# Side-chain swaps in a minibinder against Sphingomonas thioredoxin

The starting design, a 63-residue minibinder, was modelled with its first strand lying against loops of the target, a Sphingomonas thioredoxin. All structures and outcomes described here were computed, not measured.

Target sequence: MTDLRDDEDFAALLAAAGDVPVVIDFWAPWCVPCKTMTPLAEALAADFAESTHFVKVDIDAAPELAARFGVRGVPTFLRLENGSETARLTGLTTRTRLAALFEGDAA

Starting binder: SNPDPGFQRMFRNKEKGILLEIKFDDYDKTYYLYRYTDNGRERIDSSKDRDEIIAKAEKVLDQ

The two are predicted to dock like this:
Amino acid sequence: MTDLRDDEDFAALLAAAGDVPVVIDFWAPWCVPCKTMTPLAEALAADFAESTHFVKVDIDAAPELAARFGVRGVPTFLRLENGSETARLTGLTTRTRLAALFEGDAA
Amino acid sequence: SNPDPGFQRMFRNKEKGILLEIKFDDYDKTYYLYRYTDNGRERIDSSKDRDEIIAKAEKVLDQ
């Protein structure tokens, strides 16, 4: 899994993804609950690899990307469809809720 | 049952040296806001409402 570093990486990802949904894991090295959530998200990403792109953003390394999406706390998971946010999960959450984000069923 | 079991979210303002944590306590069904200092973690606020405690955290982060 590759971390996005800046807006250029993000633009390239969107161009490559087209209509394929993108799930973003916003995390940080100091984020204790991210140590639980990121491995879970990576496992789900593998399960949904044929239908969903998964990328990570270290909010310390890419503060402008974090600001672009209004991400001030971690963990935060976003779902994008055609460049637009369609769902967001904040904080430590369950496998079931995170899986729904990959499936497109998250409220 | 607990609608938000184990909820935990962290916030940081590097410039001001602020590190915050929100954690849900299943026993009393309350979200607690903590601030980390050199002396450990201090409980600084609480709320029964998740959106309210997040707003409180962001206000502290902006001080």
């Amino acid at each position: 899994m590759t971390d996005l570093r800046d807006d250029e990486d993000f633009a390239a990802l969107l161009a490559a993804a087209g209509d394929v949904p993108v799930v973003i894991d916003f995390w940080a090295p100091w984020c204790v609950p991210c140590k639980t959530m990121t491995p879970l998200a990576e496992a789900l990403a593998a399960d949904f690899a044929e239908s969903t792109h998964f990328v990570k953003v270290d909010i310390d390394a890419a503060p402008e990307l974090a600001a672009r999406f209004g991400v001030r706390g971690v963990p935060t998971f976003l779902r994008l469809e055609n460049g637009s946010e369609t769902a967001r999960l904040t904080g430590l959450t369950t496998r079931t809720r995170l899986a729904a984000l990959f499936e497109g069923d998250a409220a | 049952s607990n609608p938000d079991p184990g909820f935990q979210r962290m916030f940081r303002n590097k410039e001001k040296g602020i590190l915050l944590e929100i954690k849900f306590d299943d026993y009393d069904k309350t979200y607690y806001l903590y601030r980390y200092t050199d002396n450990g973690r201090e409980r600084i606020d609480s709320s029964k409402d998740r959106d309210e405690i997040i707003a409180k955290a962001e206000k502290v982060l902006d001080q």

Backbone hydrogen bonds joined binder Gln8 to target Leu92 and binder Met10 to target Val74. Salt bridges linked binder Asp4 to target Arg97, binder Arg12 and Lys14 to target Asp60, and binder Asp62 to target Arg72. Every swap below was made in the binder.

## Trial 1

Phe7→Met, Phe11→Ile and Arg12→Tyr replaced residues that touched, respectively, target Gly91, Arg72 and Gly73, and Trp30 and Asp60. The variant underperformed the starting design in silico. It could not be placed reliably, perhaps because two aromatic contacts and a salt bridge were removed together.

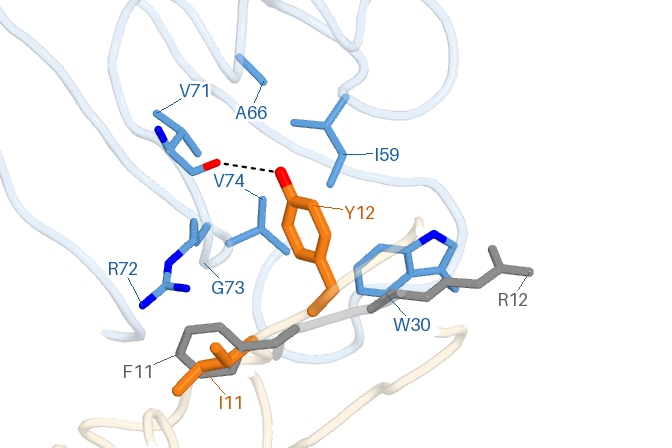
Arg12→Tyr and Phe11→Ile near target Trp30, Arg72 and Gly73, with old side chains gray, new ones orange and target residues blue. In every panel, a dashed line is a polar contact in that particular model; the text counts only contacts that most of the models share.

## Trial 2

Gln8→Lys and Arg12→Glu altered strand residues resting on target Pro33 and Trp30, while Arg50→Ile changed a helix residue grazing target Thr90. A large predicted loss followed, with no dependable binding geometry. Glu12 may have been repelled by target Asp60, which arginine had attracted.

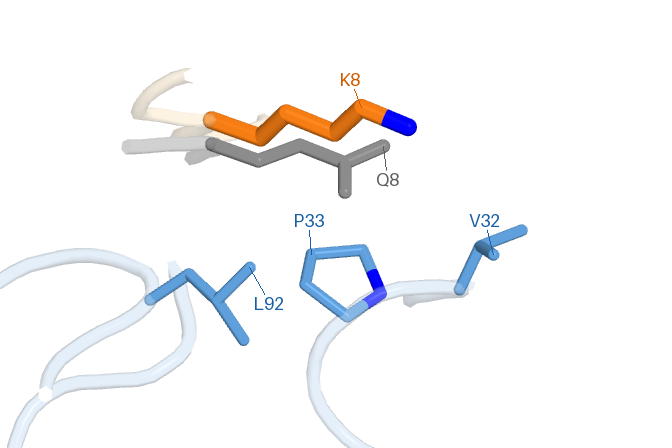
Gln8→Lys beside target Val32, Pro33 and Leu92.

## Trial 3

Arg50→Tyr and Leu61→Glu changed helix residues that only brushed target Thr90 and Arg72. Predicted binding was essentially unchanged. Tyr50 hydrogen-bonded to Thr90 and Glu61 formed a salt bridge with Arg72, but binder Pro3 and Arg9 lost hydrogen bonds, possibly offsetting the additions. The starting design was kept.

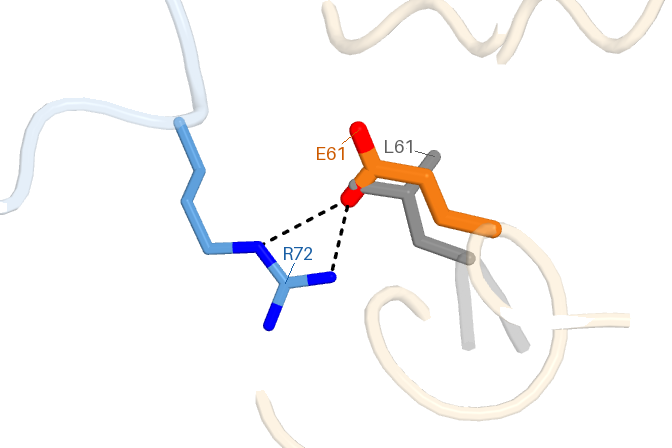
Leu61→Glu beside target Arg72.

## Trial 4

Gln8→Tyr, Met10→Tyr and Arg12→Phe put rings at strand positions that had contacted target Pro33, the Trp30–Pro33 stretch, and Trp30 and Asp60, respectively. This was a poorer predicted binder, and its placement was uncertain. Crowding or the missing Arg12 charge could have been responsible.

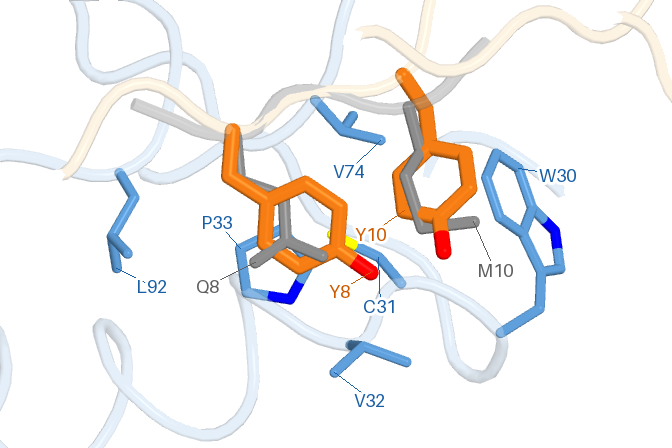
Met10→Tyr and Gln8→Tyr near target Trp30, Pro33 and Leu92.

## Trial 5

Arg9→Lys replaced a residue hydrogen-bonded to target Gly73 and Thr76, Met10→Asp one lying across target Trp30–Pro33, and Arg50→Thr one skimming target Thr90. The variant underperformed greatly in silico. No trustworthy complex emerged; a charged aspartate probably suited the nonpolar patch badly.

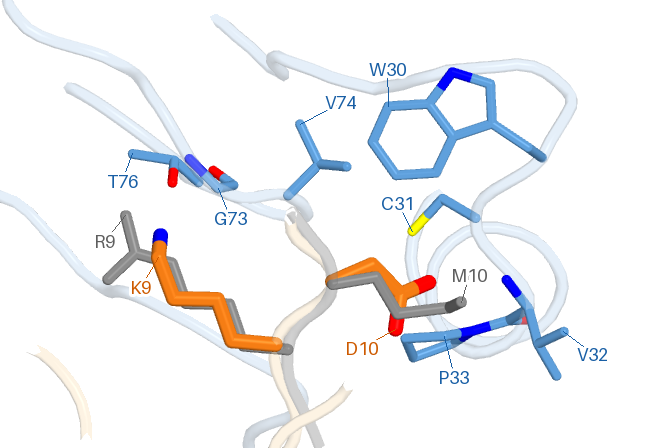
Met10→Asp and Arg9→Lys, laid onto the earlier design's pose, near target Trp30, Pro33 and Thr76.

## Trial 6

Phe7→Leu, Arg12→Gln and Leu61→Phe changed the contact with target Gly91, the bridge to target Asp60 and a glancing contact with target Arg72. The predicted loss was large, and the binder's position was unresolved. Every variant lacking Arg12 had so far lost a reliable pose, suggesting that it mattered, although it was never swapped alone.

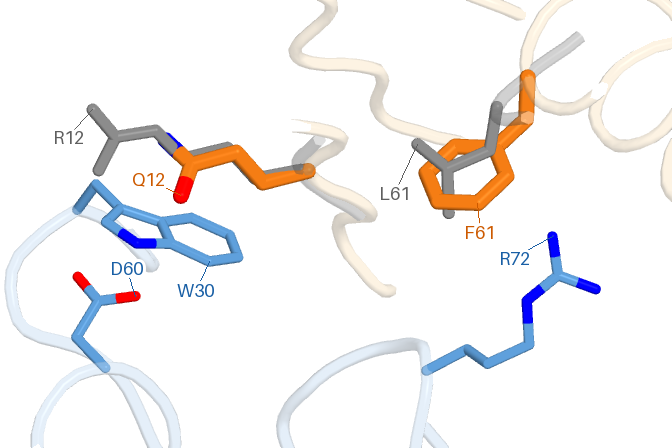
Arg12→Gln and Leu61→Phe with target Trp30, Asp60 and Arg72.

## Trial 7

Pro3→Asp replaced a loop residue whose backbone hydrogen-bonded to target Arg97, Phe11→Tyr a ring against target Arg72 and Gly73, and Arg50→Lys a residue grazing target Thr90. The variant outperformed the starting design in silico and became the best design so far. Tyr11 kept both contacts, Asp3 and Lys50 made no persistent ones, and binder Phe7 also reached Thr90. These small shifts did not clearly explain the gain.

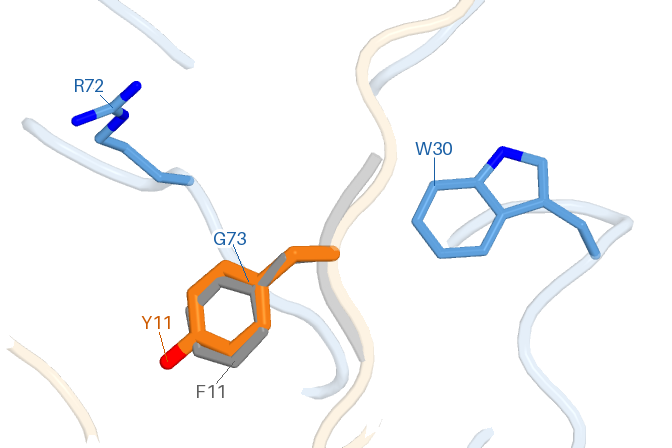
Phe11→Tyr beside target Arg72 and Gly73.

## Trial 8

Met10→Tyr replaced the side chain spanning target Trp30–Pro33, and Leu19→Phe a second-strand residue against Trp30. The result was a predicted loss relative to the trial 7 design. Both rings met Trp30, but Tyr10 missed target Cys31 and binder Gln8 lost its packing on target Leu92. The strand may have seated less well in this setting.

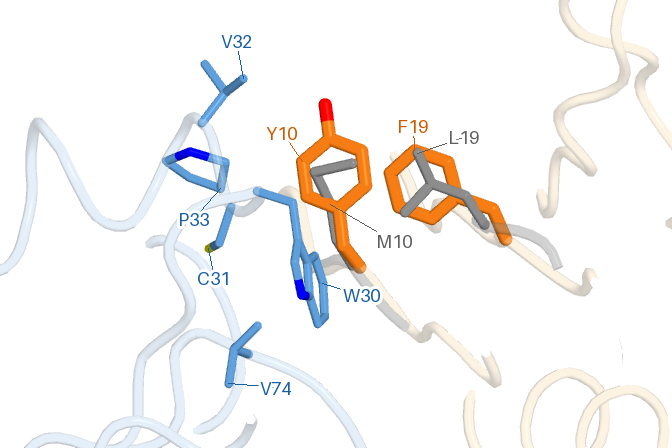
Met10→Tyr and Leu19→Phe near target Trp30, Cys31 and Pro33.

## Trial 9

Gln8→Val and Met10→Ala shortened side chains that covered target Pro33 and Leu92, and Trp30–Pro33, respectively. The pair made a poorer predicted binder. Both backbone hydrogen bonds survived, but Val8 packed only on Pro33 and Ala10 only on Trp30, so reduced nonpolar coverage was the likely cost.

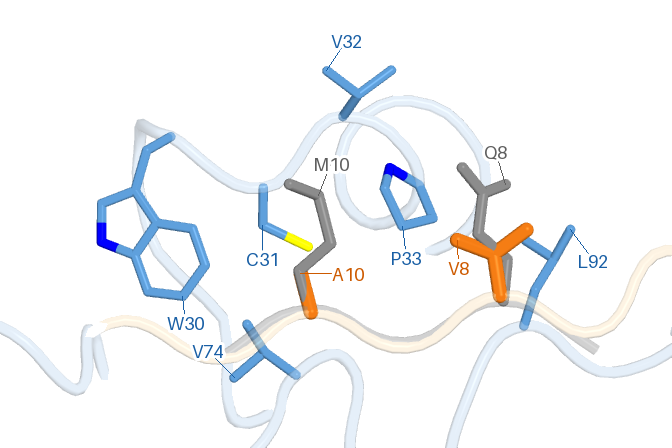
Met10→Ala and Gln8→Val near target Trp30, Pro33 and Leu92.

## Trial 10

Phe7→Tyr, Arg12→Glu and Asp62→His changed residues that had packed on target Thr90 and Gly91, rested on target Trp30 and bridged to target Arg72, respectively. In silico, the variant underperformed by a wide margin. It had no well-defined pose, plausibly because an acid was placed near target Asp60 while a salt bridge was removed.

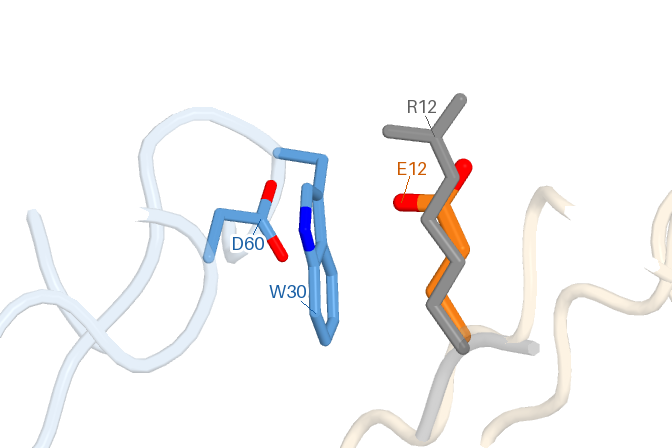
Arg12→Glu, laid onto the earlier design's pose, with target Trp30 and Asp60.

## Trial 11

Glu58→Asp and Leu61→Tyr altered two helix residues, the first packed against target Arg72 and the second hardly touching it. A predicted loss resulted. Asp58 formed a salt bridge with Arg72 and Tyr61 packed on it, while binder Gln8 again lost its packing on target Leu92. Extra contacts at Arg72 may not have compensated for looser strand packing.

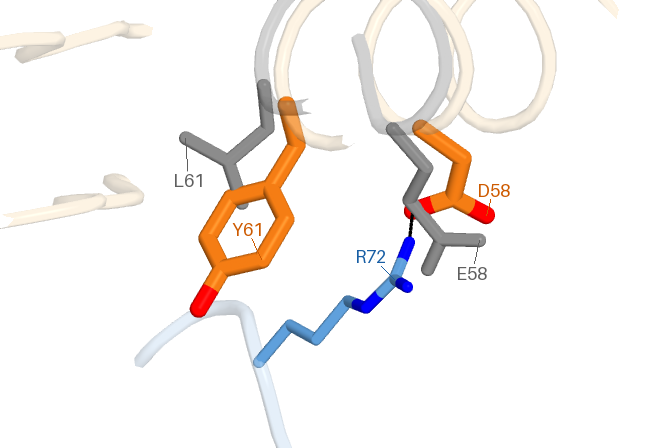
Glu58→Asp and Leu61→Tyr around target Arg72.

## Trial 12

Arg9→Lys, Met10→Asn and Glu58→Ala replaced residues that hydrogen-bonded to target Gly73 and Thr76, covered target Trp30–Pro33 and leaned on target Arg72, respectively. This was a far poorer predicted binder, with no credible placement. As in trial 5, a small polar residue at position 10 was a likely cause, though Lys9 was present both times.

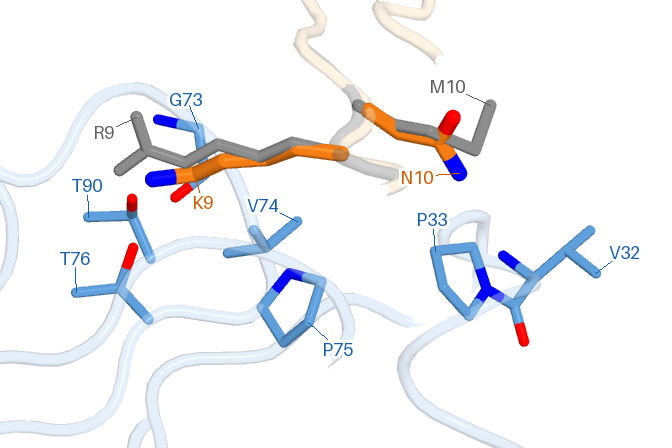
Met10→Asn and Arg9→Lys, laid onto the earlier design's pose, near target Pro33, Val74 and Thr76.

## Trial 13

Arg9→Leu was combined with Met10→Tyr and Leu19→Phe, whose old side chains both touched target Trp30. Besides its hydrogen bonds, Arg9 had packed on target Gly73, Val74, Thr90 and Gly91. The variant outperformed the trial 7 design in silico and replaced it.

Leu9 kept all four packing contacts without those hydrogen bonds, and both new rings met Trp30. Binder Pro5 settled on target Leu92–Thr94, while binder Asp4 lost its salt bridge. Only Leu9 distinguished this variant from trial 8, so it made the difference in this background, probably by filling a largely nonpolar site without burying a charge.

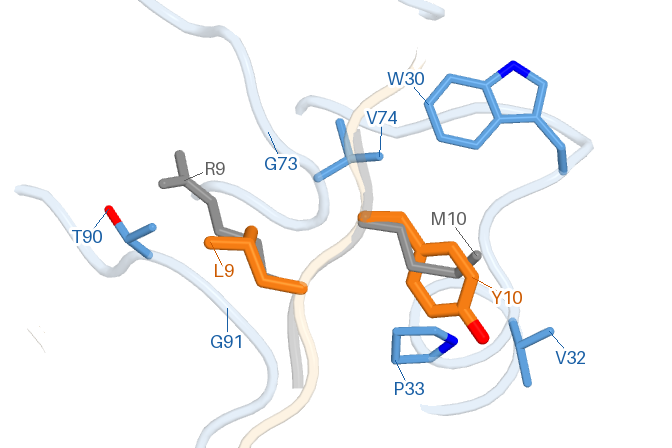
Arg9→Leu and Met10→Tyr near target Trp30, Val74, Thr90 and Gly91.

## Trial 14

Phe19→Thr and Leu61→Ala shrank side chains now packed on target Trp30 and Arg72. Against the trial 13 design, this was a predicted loss. Thr19 made no lasting contact, Ala61 scarcely reached Arg72, and binder Pro5 left the target. Lost packing probably outweighed the restored Asp4 salt bridge.

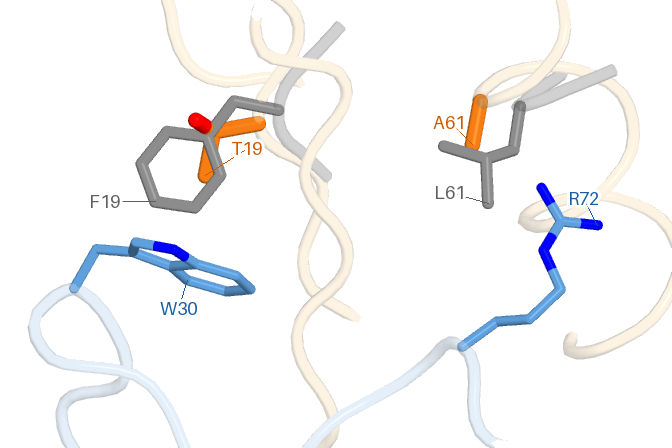
Leu61→Ala and Phe19→Thr with target Arg72 and Trp30.

## Trial 15

Leu9→Asn changed the residue lying among target Gly73, Val74, Thr90 and Gly91, and Tyr11→Phe the ring on target Arg72 and Gly73. The predicted loss was large. Phe11 kept its contacts, whereas Asn9 hydrogen-bonded to the Val74 backbone but stopped packing on Val74 and Thr90. Binder Pro5 also disengaged. The hydrogen bond seemed a poor exchange for nonpolar packing, although the missing tyrosine hydroxyl may have contributed.

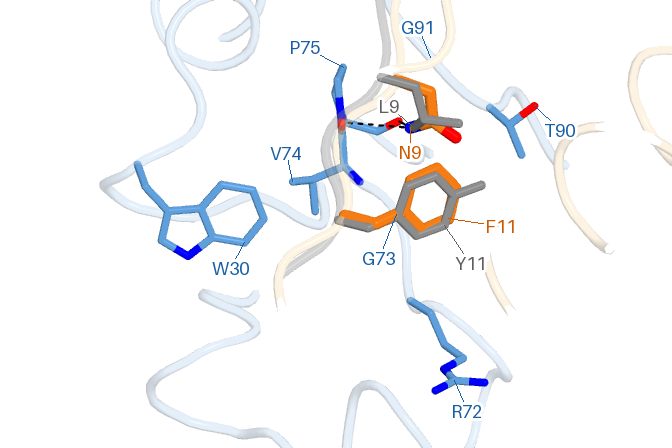
Leu9→Asn and Tyr11→Phe near target Arg72, Gly73, Val74 and Thr90.

## Trial 16

Pro5→Lys replaced a loop residue on target Leu92–Thr94, and Tyr10→Trp a ring on target Trp30 and Pro33. The variant was a better predicted binder and was carried forward. Lys5 made no stable contact, but Trp10 added target Val32, and binder Glu58 regained target Arg72. Broader coverage by the indole was a plausible reason, though neither swap was tested alone.

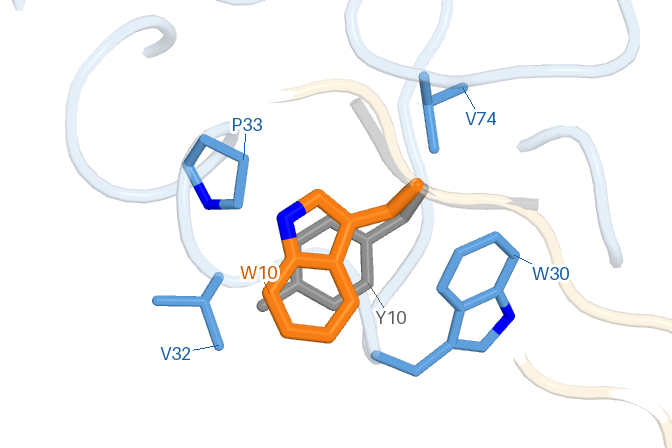
Tyr10→Trp against target Trp30, Val32 and Pro33.

## The final design and what the target favors

The trial 16 design was the best overall. It far outperformed the start in silico, and its interface was predicted with confidence.

Final binder: SNDDKGFQLWYRNKEKGIFLEIKFDDYDKTYYLYRYTDNGRERIDSSKDKDEIIAKAEKVLDQ

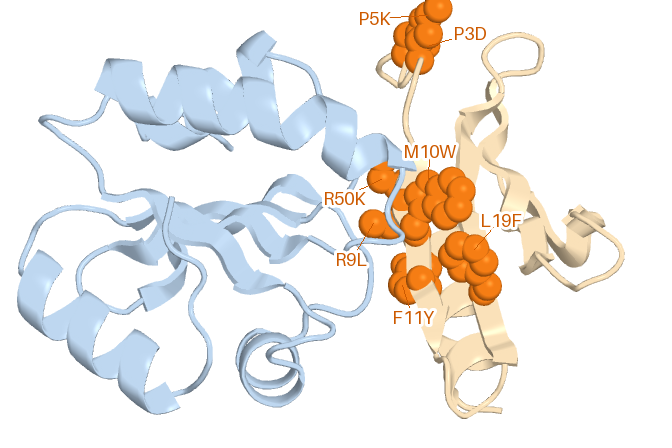
The whole final complex, with the target pale blue, the binder pale orange and side chains that differ from the start as orange spheres.

The predictions favor a binder strand anchored by backbone hydrogen bonds from positions 8 and 10 to target Leu92 and Val74. On that strand, they favor leucine at 9 against target Val74, Thr90 and Gly91, and a large nonpolar residue at 10, best seen with tryptophan, across target Trp30, Val32 and Pro33. The best design also had Phe7 on target Gly91, Gln8 on target Pro33 and Leu92, Tyr11 on target Arg72 and Gly73, and Arg12 and Phe19 on target Trp30.

At the edges, the predictions favor keeping complementary charges: binder Asp4 with target Arg97, Lys14 with target Asp60, and Asp62 with target Arg72. Adding further salt bridges to Arg72 brought no predicted gain. Since swaps came in groups, the warnings are tentative, but the predictions argue against small polar residues at 9 or 10, trimming the side chains that cover target Trp30, and replacing Arg12, especially with an acid near target Asp60.